Q: What surface does this nanobody cover on its target, a bacterial dihydrofolate reductase?

Target: MRISLIAAASENNVIGNHGKIPWDIPEDLQHFRTVTLGKPIIMGRKTYESIGHPLPKRQNIVITRQEDFFAEGCEVVSSLEDALRVAGKDHSEEVFVIGGGEIYREALPKADRVYLTRVHATIEGDAYFPEFHPEHWVEVSKERHEGEPAWTYLVYEKRL

Starting nanobody: QLQLVESGGGLVQPGGSLRLSCEASGFTLSSYDVGWYRQAPGKQRELVAFITSDGLIGYADSVKGRFTISRDNAKNTVYLQMNSLRPEDTAIYYCAADRFENEKWEEYWGKGTPVTVSS

A model of the two together, with the target as the first chain:
């Protein structure tokens, strides 16, 4: 099973500010849906609470150590290892880690692929996508889109 | 009243075929993403197939090549053609429609139609 991260980040690697995405690019929401649809998705509790409901047509897996946490329509687990095991139960070819920053940092060493939307702006924020080095990652796809701000869809694969 | 109604379930022998229908009442299904789900006894509900409002189609690996989802907007209906049925396809099959619009998630579920694949 391929382990993939999917994120949108500014030029200075911001993914959020005070629990919100600091840009408005509706096309990127559609891109996220298209890439993840029909696949298992893994997120932290704070990311789930920001979304406010399970994402339809996907197996929703929420990581939290909060014992009384309940999310109807989601599978709740206490670790990334358990989340990956649950995601692999039905022979899924690919699983997506969709945030937040803590979960991205934990998952990156285990990941095979990163789907990154680079938002071509410098944005103030308090949540960041983890640094990953070109020694370990190969850019295998690049698609530039014009807008205000402009953005680029990037795909990276783990270098052997 | 807003509802989804599944039909076409039943008992069938292994290798047989069934066609499930999901018809919407009280709203126009063409603007919704529609999925077929199934739940076997003692198992979690799983997505089997989906068709989006903009025409994307996907299948669970367990049913690829055997099941086909289609949409007939004139009849306000989504179909699931199930061929080469196996005992492990035995479940209650649910249809669900959803749409995210105006910062609101709308979701409707059918009550389910049972499918039994047995000799």
């Amino acid at each position: 099973m391929r382990i993939s991260l999917i994120a949108a980040a500014s030029e200075n690697n911001v993914i959020g500010n005070h629990g919100k995405i600091p840009w408005d690019i509706p096309e990127d929401l559609q891109h996220f849906r298209t890439v993840t649809l029909g696949k298992p998705i893994i997120m932290g509790r704070k990311t789930y609470e920001s979304i406010g409901h399970p994402l339809p047509k996907r197996q929703n897996i929420v990581i939290t150590r909060q014992e009384d946490f309940f999310a109807e329509g989601c599978e709740v687990v206490s670790s990334l290892e358990d989340a990956l095991r649950v995601a692999g139960k039905d022979h899924s070819e690919e699983v997506f880690v969709i945030g937040g920053g803590e979960i991205y940092r934990e998952a990156l060493p285990k990941a095979d692929r990163v789907y990154l939307t680079r938002v071509h702006a410098t944005i103030e924020g308090d949540a960041y996508f983890p640094e990953f080095h070109p020694e370990h990652w190969v850019e295998v796809s690049k698609e530039r889109h014009e807008g205000e701000p402009a953005w680029t869809y990037l795909v990276y694969e783990k270098r052997l | 009243q807003l509802q989804l109604v599944e039909s076409g379930g039943g008992l069938v022998q292994p290798g047989g075929s069934l066609r499930l229908s999901c018809e919407a009442s009280g709203f126009t299904l063409s603007s919704y993403d529609v999925g077929w789900y199934r739940q076997a006894p003692g198992k979690q509900r799983e997505l089997v197939a989906f068709i989006t409002s903009d025409g994307l189609i996907g299948y669970a690996d367990s049913v690829k090549g055997r099941f086909t989802i289609s949409r007939d907007n004139a009849k306000n209906t989504v179909y699931l053609q199930m061929n080469s049925l196996r005992p492990e396809d035995t479940a209650i099959y649910y249809c669900a429609a959803d749409r995210f619009e105006n910062e609101k998630w709308e979701e409707y579920w059918g009550k389910g139609t049972p499918v039994t694949v047995s000799s």

A: It covers mostly loops, along with part of a helix and a little strand. The patch mixes charged target residues, such as R33 and K57, with nonpolar ones, such as L37 and P56. Numbering is sequential along each chain and follows no antibody scheme. All structures and binding outcomes here are model predictions, and experiments could show something different.

Q: What does the mutation G35W do in the nanobody's CDR1?

A: The variant is predicted to bind more weakly than the starting design. G35 only grazes the target's K57, and with tryptophan the nanobody has no reliable placement. There may be too little room for a large ring where glycine has no side chain.

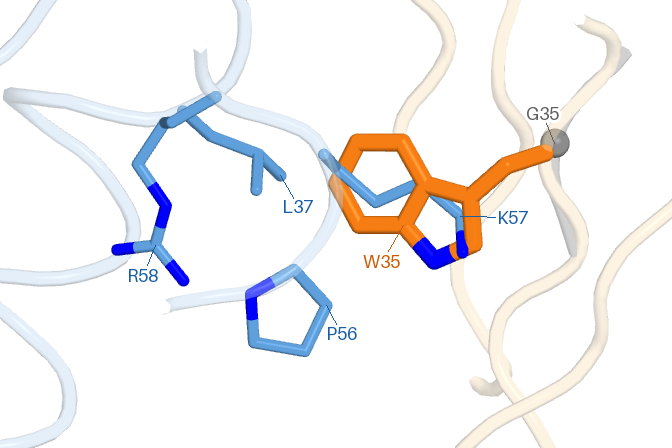
G35W overlaid on the earlier pose, with the old residue in gray, the new one in orange and target L37, P56, K57 and R58 in blue. These views use one predicted model apiece and draw its polar contacts as dashes; a bond that most other predictions lack is treated as absent in the text.

Q: And T52N, in CDR2?

A: It gives a predicted loss. T52 rests against the target's R33, while the contacts of asparagine are uncertain. Threonine's compact, branched shape may suit the arginine's side chain better than an amide does.

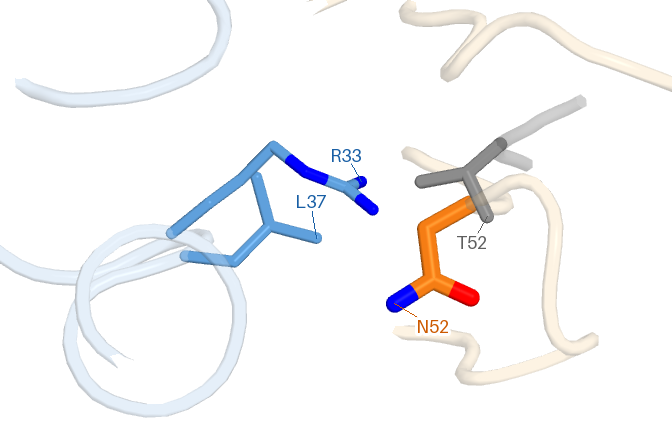
T52N beside target R33 and L37.

Q: How does L56E fare in the same loop?

A: Weaker binding is predicted. L56 lightly brushes target T34 and L37, and the glutamate variant cannot be placed with confidence. Putting a charge beside the target's leucine is a plausible cost.

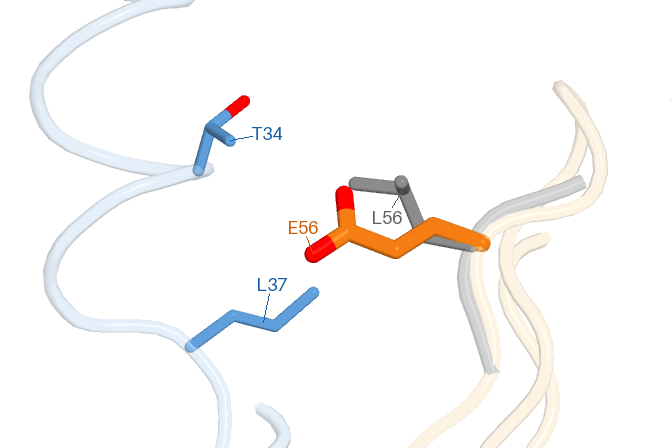
L56E overlaid on the earlier pose, with target T34 and L37.

Q: Back at position 52, what about T52Q?

A: This is also a predicted loss. No dependable arrangement replaces threonine's contact with target R33. Amides of two lengths both fall short, which suggests that reach matters less here than shape or polarity.

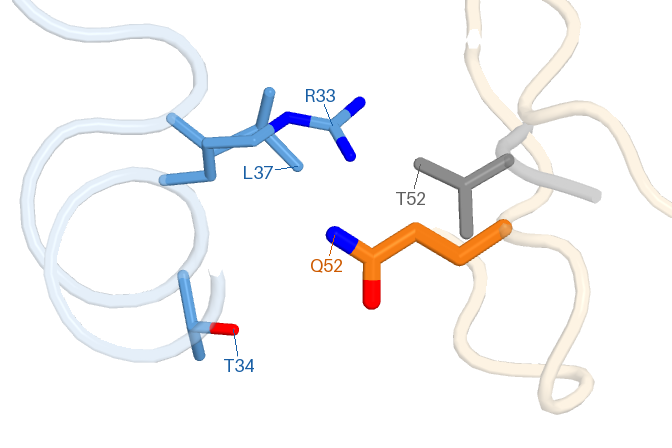
T52Q with target R33, T34 and L37.

Q: What happens with D33W in CDR1?

A: The variant is predicted to bind more weakly. The nanobody's D33 forms a salt bridge with the target's R33. Where tryptophan would sit is unclear, but it cannot supply the negative charge, and its bulk may add to the cost.

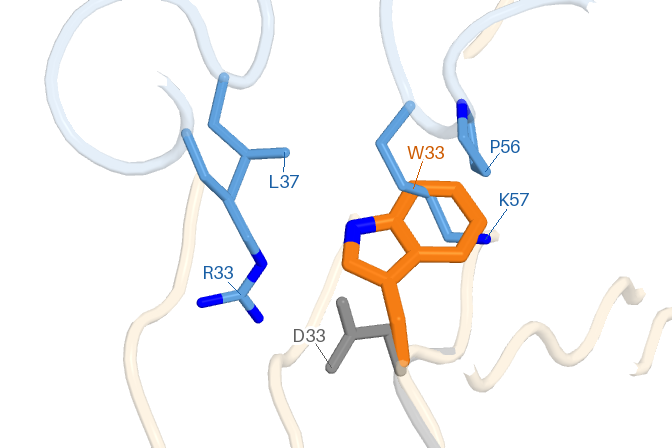
D33W overlaid on the earlier pose, with target R33, L37, P56 and K57.

Q: And next door, V34L?

A: Predicted binding is about the same, so the starting design remains the current lead. V34 makes only glancing contact with target K57, which could explain why a similar side chain is tolerated. The variant's pose is uncertain, however, so that reading is tentative.

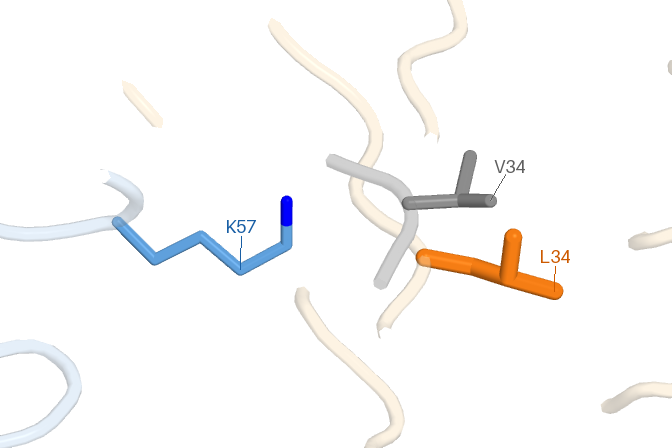
V34L near target K57.

Q: Moving to CDR3, what does W105F do?

A: It brings a predicted gain and becomes the current lead. Phenylalanine lies against target H53 and P56, just as tryptophan does. Elsewhere, the nanobody's D61 is no longer close to the like-charged target E93, although its E103 now approaches another acid, target D24. These contacts do not clearly explain the gain.

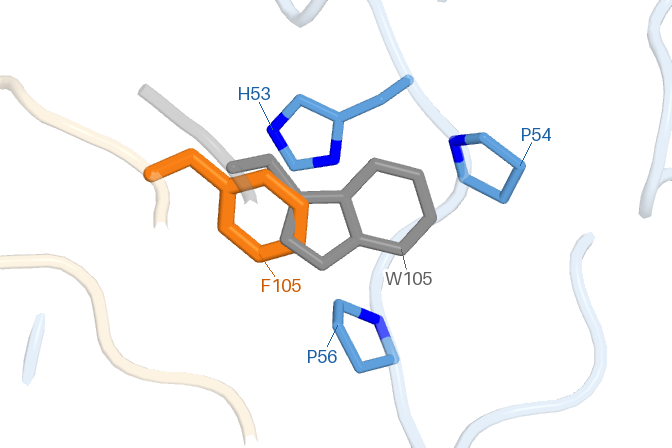
W105F with target H53, P54 and P56.

Q: What about F105N at that same position?

A: That variant is predicted to bind far more weakly than the current lead. The ring that meets target H53 and P56 is gone, and no trustworthy pose emerges. Histidine and proline both pack well against aromatic faces, which a small polar amide probably cannot imitate.

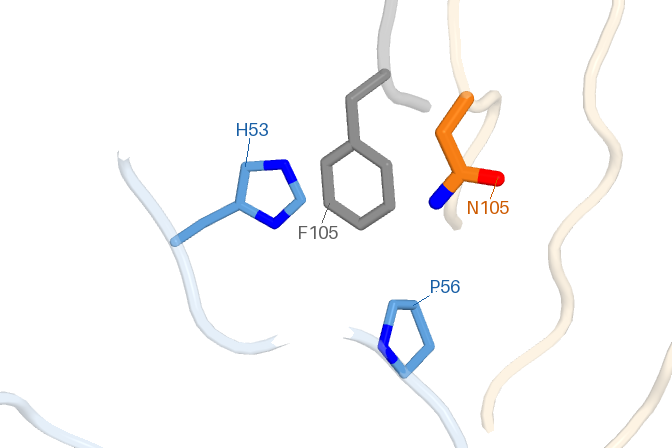
F105N with target H53 and P56.

Q: How does G35I turn out in CDR1, with F105 retained?

A: The predicted loss is large. Glycine sits at the edge of contact with target K57, and the isoleucine variant has no clear binding position. Together with G35W, this suggests that bulk here crowds the space the lysine occupies.

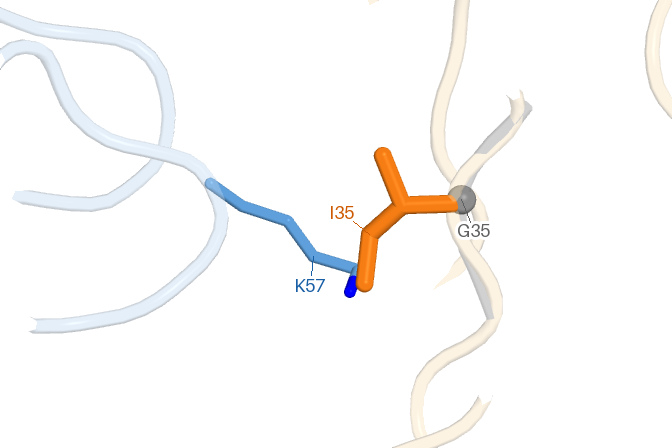
G35I overlaid on the earlier pose, with target K57.

Q: What comes of E107I in CDR3?

A: This variant is predicted to bind more tightly, making W105F+E107I the current lead. Both glutamate and isoleucine only skim target P56, but the nanobody's D33 gains a salt bridge with target K57. A nonpolar neighbor may suit the proline better than an acid does, and the new bridge may contribute too.

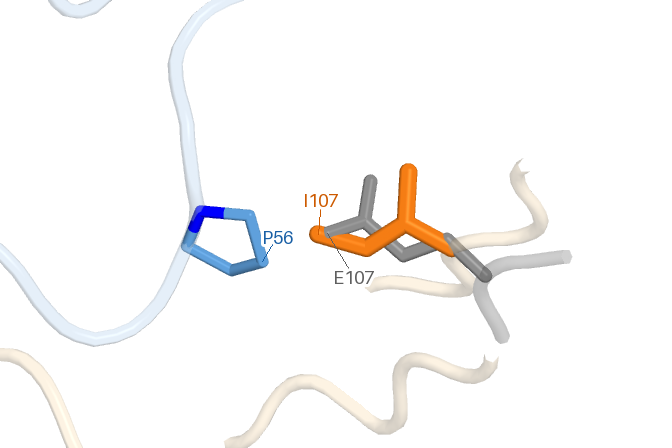
E107I beside target P56.

Q: And D98R, also in CDR3?

A: Much weaker binding is predicted. D98 sits against target P56 and forms a salt bridge with target K57. The arginine variant's geometry is unresolved, but reversing the charge would be expected to turn attraction to that lysine into repulsion.

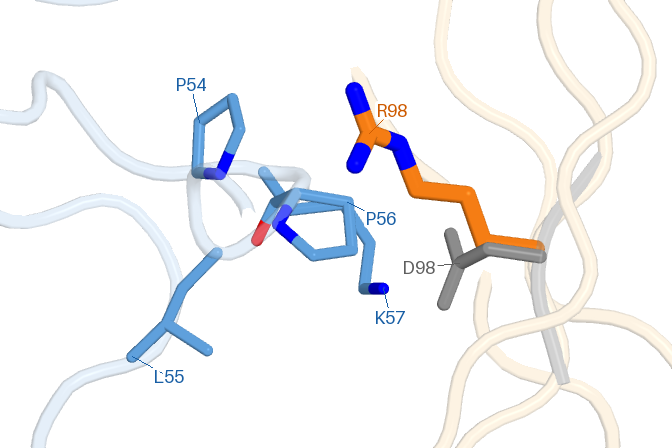
D98R overlaid on the earlier pose, with target P54, L55, P56 and K57.

Q: What if F105W restores the original residue?

A: It yields a predicted gain, and the current lead now carries E107I alone. Phenylalanine contacts target H53 and P56, whereas tryptophan now reaches R33 and L55 as well. In the nanobody's framework, Q44 gains a hydrogen bond to the backbone of target G73 and contact with C74, while R45 forms a salt bridge with target E72. The nanobody's D33 loses its bridge to target R33.

The preferred ring at position 105 therefore depends on its neighbor: the predictions favor phenylalanine alongside E107 and tryptophan alongside I107. Isoleucine may let the larger ring settle differently.

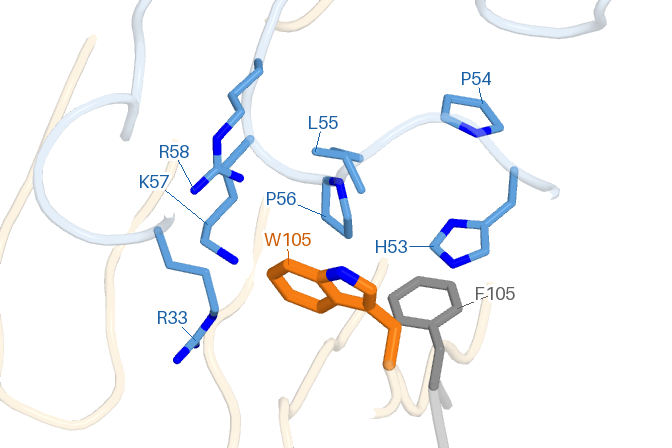
F105W among target R33, H53, P54, L55, P56, K57 and R58.

Q: What is the effect of E103I in CDR3?

A: Predicted binding is essentially unchanged, and the mutation is not carried forward. Isoleucine keeps glutamate's contact with target L29 and removes the like-charge pairing with target D24, while the nanobody's D61 gains contact with target H91. Those changes look helpful, so the contacts leave the flat result unexplained.

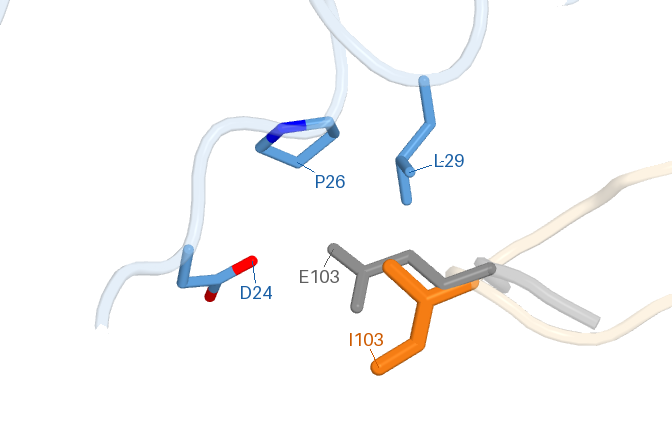
E103I with target D24, P26 and L29.

Q: How about I107Y, further along that loop?

A: It causes a large predicted loss. In the current lead, I107 nestles against target H53 and P56, while the tyrosine variant finds no convincing fit. Since isoleucine also outperforms glutamate, this spot may prefer a nonpolar side chain of moderate size.

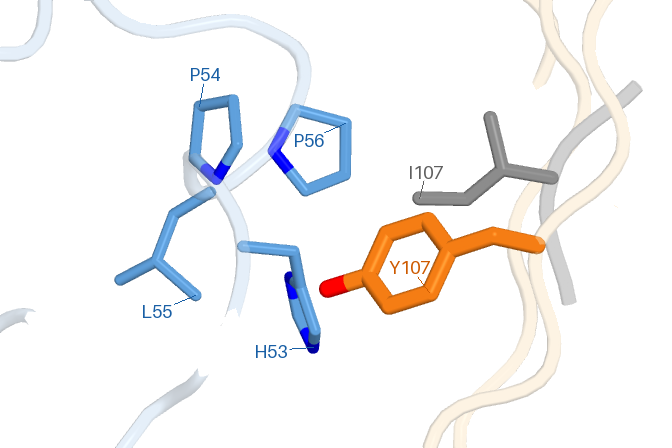
I107Y with target H53, P54, L55 and P56.

Q: Returning to position 98, what does D98V do?

A: The variant is predicted to bind much more weakly. Valine could in principle replace aspartate's packing against target P56, though its placement is uncertain, but it cannot form the salt bridge to target K57. Removing the charge appears costly even without reversing it.

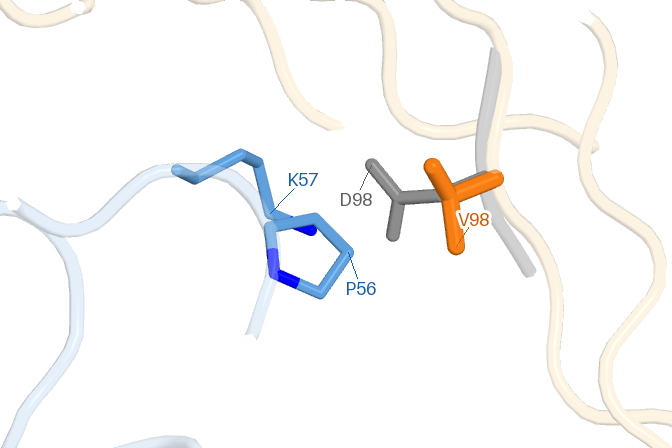
D98V overlaid on the earlier pose, with target P56 and K57.

Q: And F100K, in CDR3?

A: A steep loss is predicted. F100 lies against target L29 and R33, and the lysine variant cannot be reliably positioned. An aromatic ring can cover both a leucine and the flank of an arginine, whereas lysine would probably cover less and bring two positive charges together.

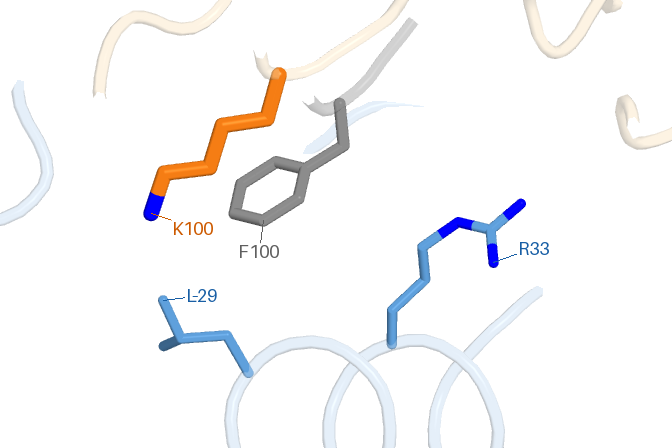
F100K with target L29 and R33.

Q: What does D98Q give?

A: It gives far weaker predicted binding. Glutamine can form hydrogen bonds, but no credible pose shows it replacing aspartate's contacts with target P56 and K57. Positive, nonpolar and neutral polar replacements all fare badly, pointing to a need for the negative charge, perhaps along with aspartate's short reach.

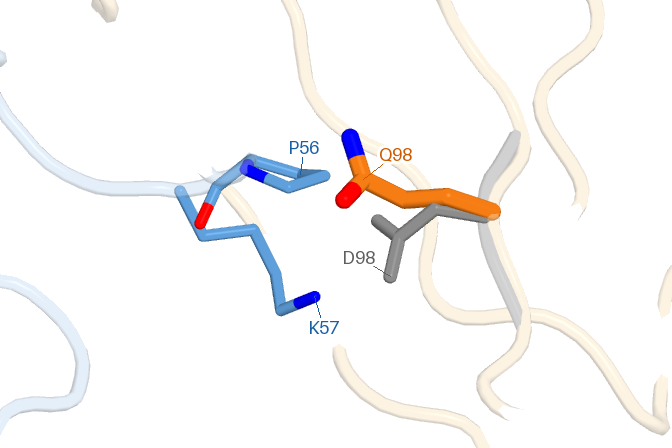
D98Q overlaid on the earlier pose, with target P56 and K57.

Q: What happens with F50I in CDR2?

A: The predicted loss is large, and the current lead stands. F50 spans target L37, G38 and K57, while isoleucine's contacts remain undetermined. Being hydrophobic seems insufficient here, and the broad, flat ring is probably what fits.

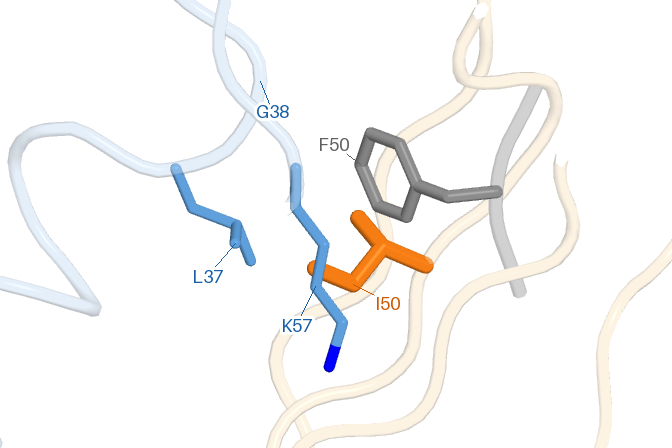
F50I with target L37, G38 and K57.

Q: Which design comes out best overall?

A: It is the starting nanobody with E107I alone, since position 105 returns to tryptophan. It is predicted to bind far more tightly than the start, with moderate confidence in the modelled interface.

Final nanobody: QLQLVESGGGLVQPGGSLRLSCEASGFTLSSYDVGWYRQAPGKQRELVAFITSDGLIGYADSVKGRFTISRDNAKNTVYLQMNSLRPEDTAIYYCAADRFENEKWEIYWGKGTPVTVSS

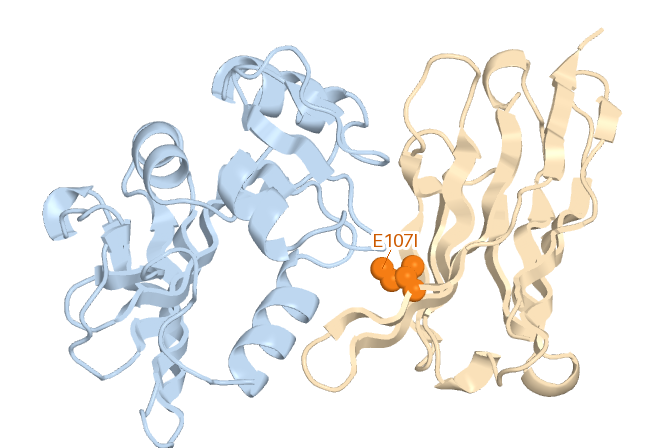
The whole final complex, with the target in pale blue, the nanobody in pale orange and the E107I side chain as orange spheres.

Q: What does this target want from a binder?

A: The predictions favor a binder that surrounds the target's P56 and K57. The lysine takes salt bridges from the nanobody's acidic D33 and D98, packing from L47 and the aromatic F50, and a hydrogen bond to its backbone from Y37. Target H53 and P56 favor an aromatic ring at nanobody position 105, best as tryptophan paired with the nonpolar I107. Another ring, the nanobody's F100, covers target L29 and R33. Framework Q44, R45 and D61 add polar contacts, though no variant tests them.

The predictions argue against bulk at nanobody position 35, amides at 52, glutamate at 56, and glutamate or tyrosine at 107. They favor keeping the acid at 33 and, especially, the acid at 98 and the aromatic rings at 50, 100 and 105.